# Mutating a minibinder against a polyketide cyclase

The target is a polyketide cyclase from Actinomycetota.

Target sequence: MRFCVSRQVAASAEDVWDLLTDTAQWPAWGPSITGVEPAAARRLAPGSRGTVRTVLGVKLPYTVTVFKPGRFWAWSVAGVPATGHRVIPLGNGCRVTFTVPWWAPAYLPVCALALRRIERLAAR

Starting binder: DEEYVVINVDNEDDDFLDRLLRLLASLESRSSDSKTKAILKVAAYFAVAVSNDDIDSFRDFLRYFFESNEDFDDDFRRFLIRFLAAA

Modelled complex:
Amino acid sequence: MRFCVSRQVAASAEDVWDLLTDTAQWPAWGPSITGVEPAAARRLAPGSRGTVRTVLGVKLPYTVTVFKPGRFWAWSVAGVPATGHRVIPLGNGCRVTFTVPWWAPAYLPVCALALRRIERLAAR
Amino acid sequence: DEEYVVINVDNEDDDFLDRLLRLLASLESRSSDSKTKAILKVAAYFAVAVSNDDIDSFRDFLRYFFESNEDFDDDFRRFLIRFLAAA
């Protein structure tokens, strides 16, 4: 059993995908992220690595473990599977879904807020 | 073959945070594990702090929380760090 939070967004799947995969944008929509230092390019690709700074001031390594261009990516943080991020095009916008590991339902409020922020950012 | 529990937030309003906080409180009250209870309390406080755009309050809460609960070991601290990194 896994938990996920889903939101319909009045923006194109491509615009949302760009927000999700541009590491420079992560602090703007990720409530727990204050900084990101990608090891290579700022935009995600299969196997992308880097470091995130959390709201506690702790830097943690990340690795993108699943990457399906334009559709889905998931990552591992400090060696532990973390969230998945999915975008599905709709006729008038897209549906954005964040999935959390079964052992972390406590992330659901964070993910819900992240989706709200993504909607606001994509509306610009 | 995993089943997904999907929470749809398309029409969220002020009641959405209350519903999530009630879910976290329910999970906390049904847990017999002190580490799980602690994680759920931190998650609830984090959700409130983020809703109020007051991350400094959350940071101060965590400092107080760890100082008041010296019985928590390194495994709990590592788990909390993983909790905060997955956004």

All structures and binding changes described here were predicted by computation, not observed in experiments.

1. L27W/R59H seemed to leave predicted affinity about where it was. The mutations enlarged a hydrophobic side chain in the binder's first helix and replaced an arginine in its third. Neither the starting design nor the variant could be placed reliably on the target, so no contacts could be compared. The starting design remained the running best.

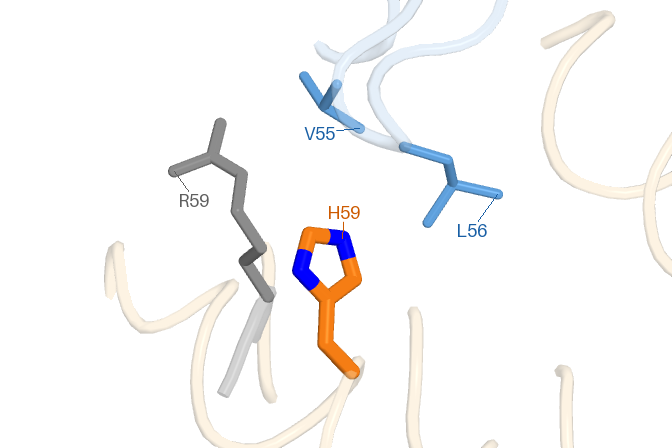
R59H near target V55 and L56, with the old side chain in gray, the new one in orange and target residues in blue. In every panel, a dashed line is a polar contact in that particular model; the text follows the consensus of the predictions, so the two can differ.

2. The binder bearing L62I/I81A was predicted to engage the target about as tightly as the running best did. It changed the branching of a side chain in helix 3 and shortened another in helix 4. The binding mode remained uncertain, and neither mutation was kept.

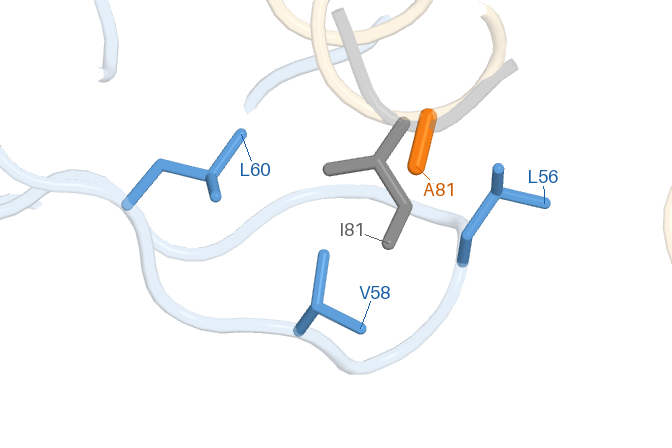
I81A with target L56, V58 and L60.

3. The L20Y/F46D/A87T variant's computed affinity was lower than that of the running best. All three mutations added polarity, in helix 1, helix 2 and the C-terminal tail respectively. With no dependable model of either complex, the loss could not be traced to any one of them. All were discarded.

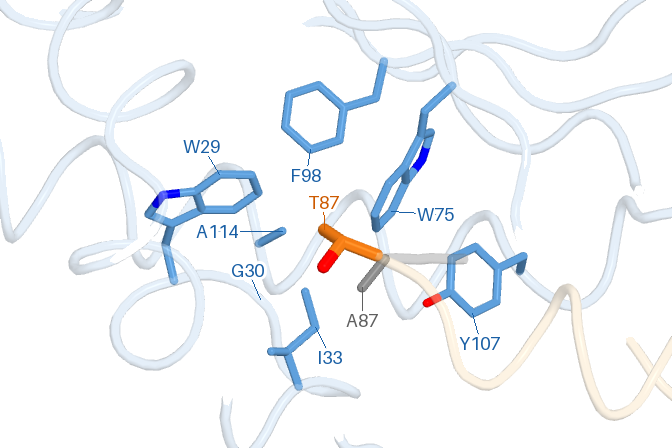
A87T among target residues including W29, I33, W75 and Y107.

4. The A86M variant was expected to gain affinity for the target. A well-defined complex now emerged, with binder M86 lying against target A82, P101, W103, A104 and Y107. Methionine's long, flexible side chain suits such a pocket of aromatic and small nonpolar residues, and it probably supplied an anchor that alanine was too short to provide. This variant became the running best.

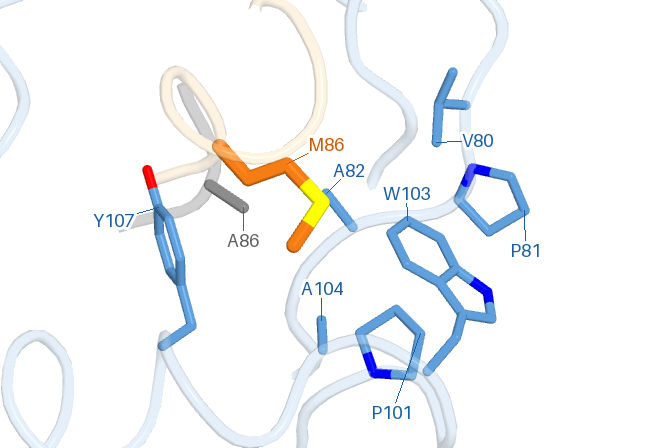
A86M with target A82, P101, W103, A104 and Y107.

5. In this binder, E3W/A87D boosted predicted binding. Binder W3 retained the glutamate's backbone hydrogen bond to target R2 and added packing against target M1, which binder V5 ceased to touch. At the other end, A87 had offered only a backbone hydrogen bond to target Y107. D87 settled against the target's G30–I33 loop and Y107, hydrogen bonding to S32 and Y107 and, through its backbone, to T83 and H85. Binder M86 also gained a backbone bond to target T83.

A short carboxylate is well suited to accepting hydrogen bonds from serine and tyrosine hydroxyls, but the two mutations' contributions were not separated. Both were carried forward.

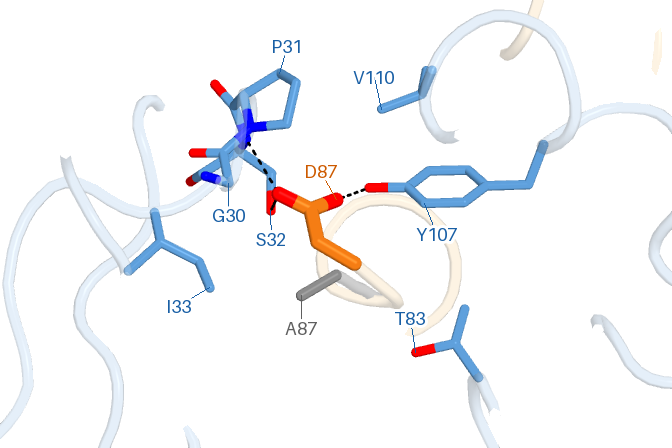
A87D beside target G30 to I33, T83 and Y107.

6. D1S seemed to enhance computed affinity greatly. Neither aspartate nor serine at the binder's N-terminus made lasting contact with the target. Elsewhere, binder S51 came to rest on target L113, while binder F46 lost target Y107, M86 lost its newly formed bond to target T83, and D87 lost target P31. These shifts did not explain so large a gain. D1S joined the running best.

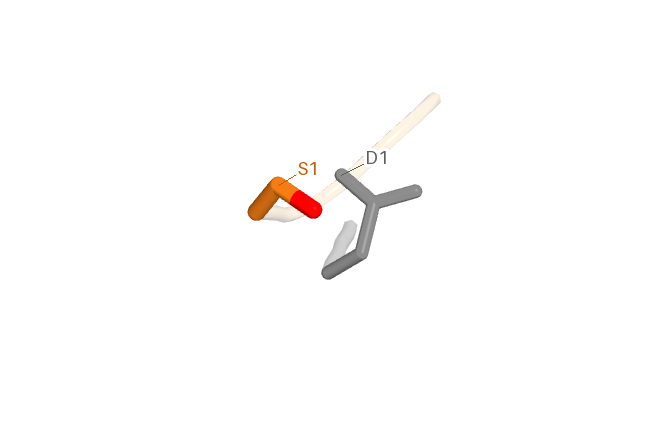
D1S, with no target residue close enough to be drawn.

7. The binder bearing R59Q was predicted to engage the target less tightly than the running best did. From helix 3, R59 had hydrogen bonded to the backbone of target V55 and L56 and packed against L56. The shorter, neutral glutamine kept only the bond to V55. Binder F46 regained target Y107, but S51 lost target L113 and D87 lost target I33. Arginine's reach may have helped seat this particular design, and it was retained.

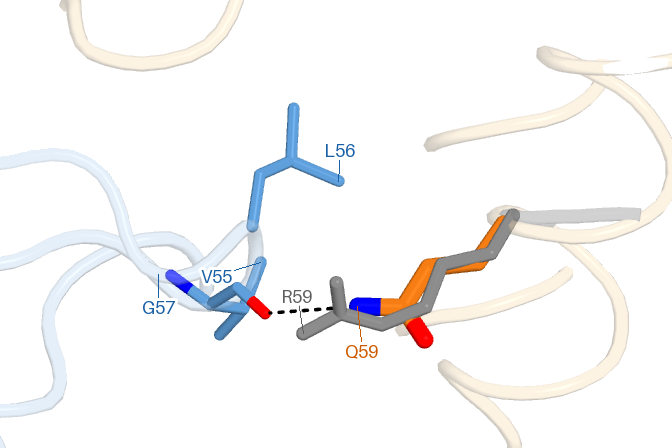
R59Q next to target V55, L56 and G57.

8. The I39Y variant's modelled affinity fell below that of the running best. In helix 2, I39 had only grazed target A106, whereas tyrosine packed against both A104 and A106. Binder D10 also gained contact with target R7 and Q8, and A47 with target P109. However, binder R82 left target V80, and M86 lost a backbone hydrogen bond to target W75. The bulky ring may have gained local contact at the expense of the C-terminal anchor. I39Y was dropped.

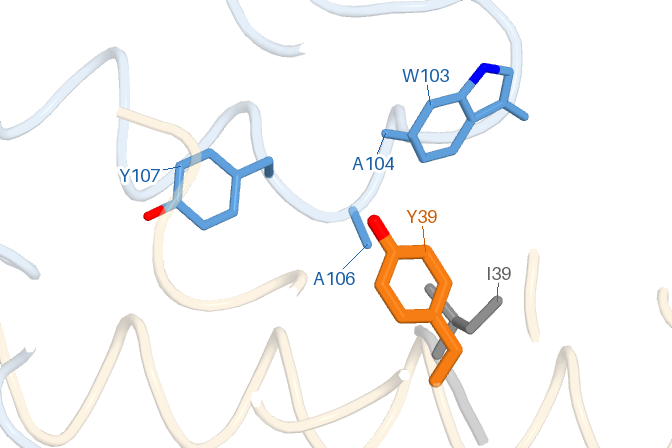
I39Y with target W103, A104, A106 and Y107.

9. The D87Y variant was expected to lose much of its affinity, and it no longer had a reliable position on the target. Binder D87 had fitted against target G30, S32, I33 and Y107 within a network of hydrogen bonds. A large, uncharged ring probably could neither fit that space nor replace the carboxylate's interactions. Aspartate stayed.

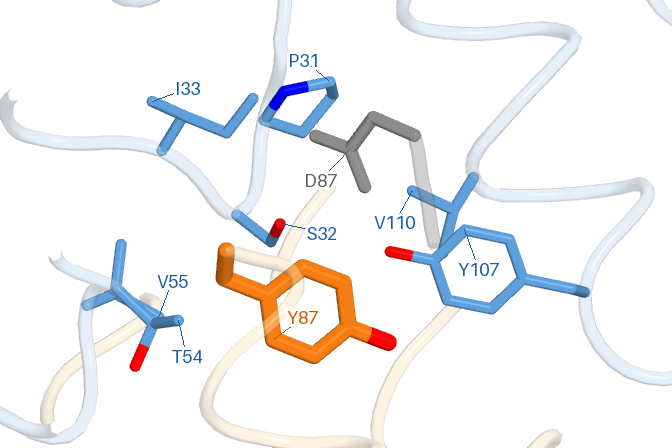
D87Y laid onto the earlier design's pose, with target P31, S32, I33, V55 and Y107.

10. In this binder, V50L improved predicted binding. In helix 2, V50 had packed on target P31 and made a backbone hydrogen bond to target R117. Leucine lost that bond but reached both P31 and V110, while binder A47 gained contact with target P109. The longer side chain probably covered this hydrophobic patch more fully. The variant became the running best.

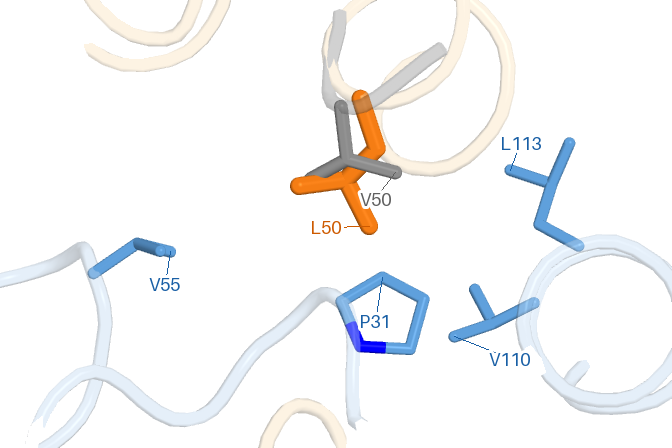
V50L with target P31, V55, V110 and L113.

11. L50H/F58Q seemed to diminish predicted affinity sharply. Binder L50 had rested on target P31 and V110, and binder F58 on target L56; the variant had no well-defined binding mode. Polar groups are costly to bury against such nonpolar partners, which could account for the result, although either mutation might have dominated. Neither was kept.

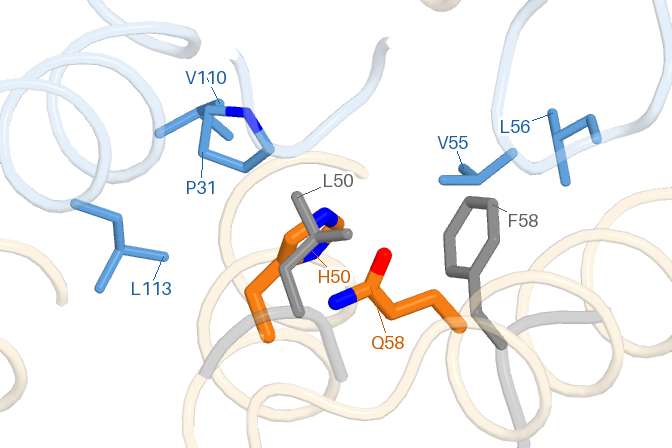
L50H/F58Q laid onto the earlier design's pose, with target P31, V55, L56, V110 and L113.

12. The binder bearing V6H was predicted to engage the target far less tightly than the running best did. V6, in the binder's strand, had packed on target C4. Histidine kept that contact and added packing and a hydrogen bond with target S6. Binder V9 gained target V5 and binder L17 gained target P109, while D87 lost target I33. The contacts gave no clear reason for the large loss, though valine's strong preference for β-strands may have mattered. V6H was rejected.

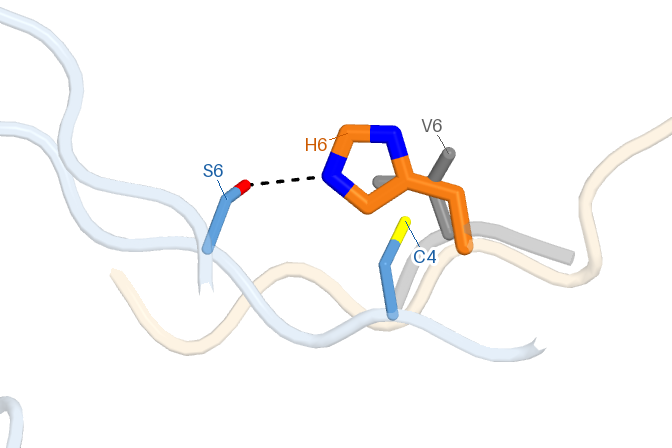
V6H opposite target C4 and S6.

13. The R82K variant's computed affinity was far lower than that of the running best. From helix 4, R82 had packed on target L60, A78 and V80 and hydrogen bonded to the A78 backbone. Lysine preserved the charge and the packing on A78 and V80, but lost L60 and the hydrogen bond. Binder L17 gained target P109, and M86 a backbone bond to target T83. Arginine's broad guanidinium group may have mattered in this sequence context, and it was retained.

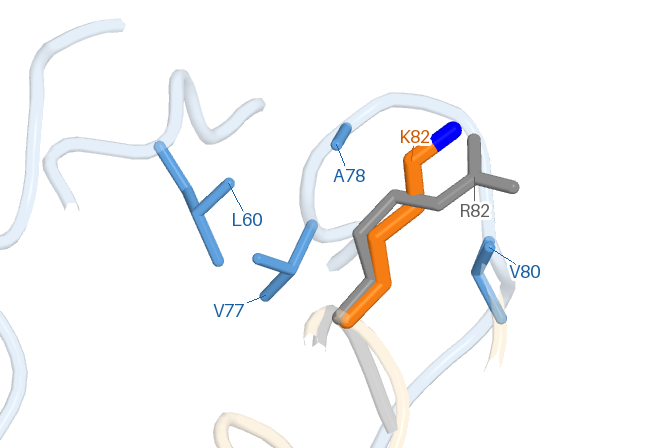
R82K with target L60, V77, A78 and V80.

14. The Y4H variant was expected to lose a great deal of affinity. Y4, in the binder's strand, had lain against target R2, and histidine touched both R2 and C4. Binder D14 gained a salt bridge to target R116, and M86 a backbone bond to target T83. Yet M86 lost target W103 and D87 lost target I33. Tyrosine's larger ring may have suited the arginine better, or the distant anchor may have loosened. Y4H was not kept.

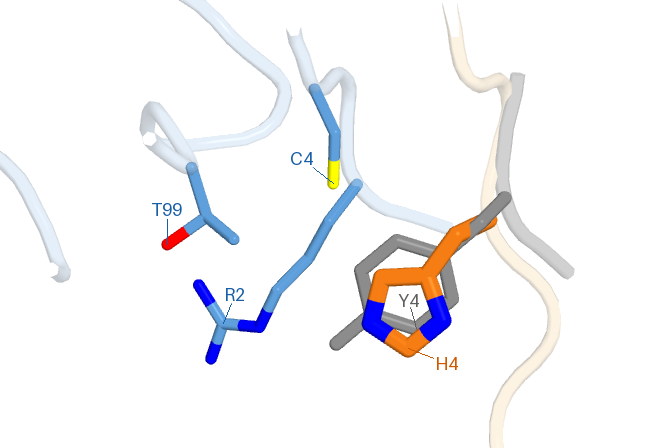
Y4H with target R2, C4 and T99.

15. In this binder, E2N/R59Q/R82K boosted predicted binding. Binder E2 had formed a salt bridge with target R2, whereas N2 made no persistent contact. Q59 packed on target L56 in place of arginine's hydrogen bond to the V55 backbone. K82 again gave up target L60 and the bond to A78, and binder L23 gained target F3.

These contacts did not explain the improvement. R59Q and R82K had each been unfavorable alone, so their effects apparently depended on the surrounding sequence, and E2N was never tested by itself. All three were carried forward.

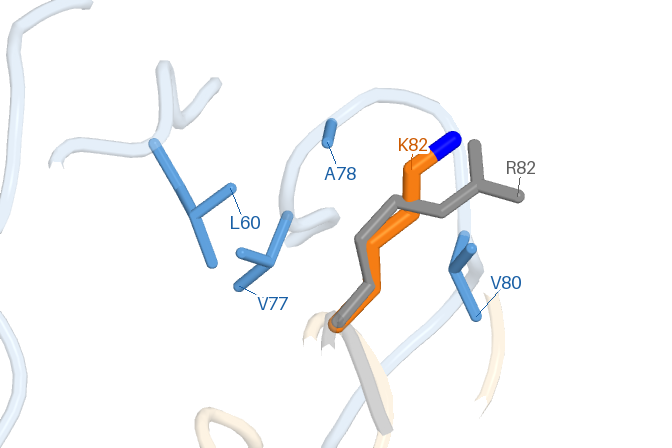
R82K in the triple variant, with target L60, V77, A78 and V80.

16. S1Y/L50D seemed to weaken modelled affinity severely, leaving no trustworthy placement on the target. Binder S1 had made no lasting contact, but L50 had covered target P31 and V110. Burying a carboxylate there would be costly, making L50D the likelier cause, although a role for S1Y could not be excluded. Both were discarded.

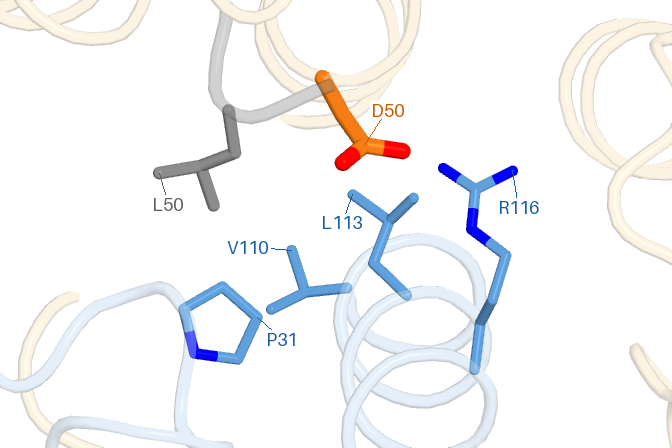
L50D laid onto the earlier design's pose, with target P31, V110, L113 and R116.

The best design overall was variant 15, carrying D1S/E2N/E3W/V50L/R59Q/R82K/A86M/A87D. It had a well-defined modelled interface and was predicted to bind far better than the starting design.

Final binder: SNWYVVINVDNEDDDFLDRLLRLLASLESRSSDSKTKAILKVAAYFAVALSNDDIDSFQDFLRYFFESNEDFDDDFRRFLIKFLAMD

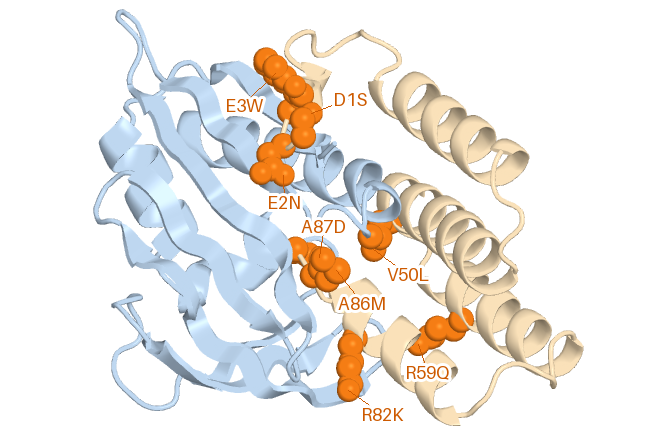
The final complex, with the target in pale blue, the binder in pale orange and side chains that differ from the start as orange spheres.

The predictions favored a binder anchored by its C-terminus. Position 86 called for a long hydrophobic side chain, such as methionine, against target A82, P101, W103 and Y107. Position 87 suited a small hydrogen-bond acceptor, aspartate, beside target S32 and Y107.

Along the helices, the models favored nonpolar packing, with leucine preferred to valine at binder position 50 against target P31 and V110. In the final model, binder F16, L20, L24 and F46 covered the target's A106–R116 helical surface, F58 met target L56, and F79 and F83 met target W103. The binder's strand paired through its backbone with target R2, C4 and S6, with tyrosine favored at binder position 4 and valine at 6. Nearby, binder D10 formed a salt bridge with target R95, and E12 with target R7 and R120.

The predictions argued against tyrosine at binder positions 39 and 87, histidine at 4 and 6 and, less certainly, polar residues at 50 and 58. Serine was favored over aspartate at position 1 for no evident structural reason, and the choices at 59 and 82 depended on context. Added local contacts often accompanied weaker predicted binding, so a mutation was best judged across the whole interface.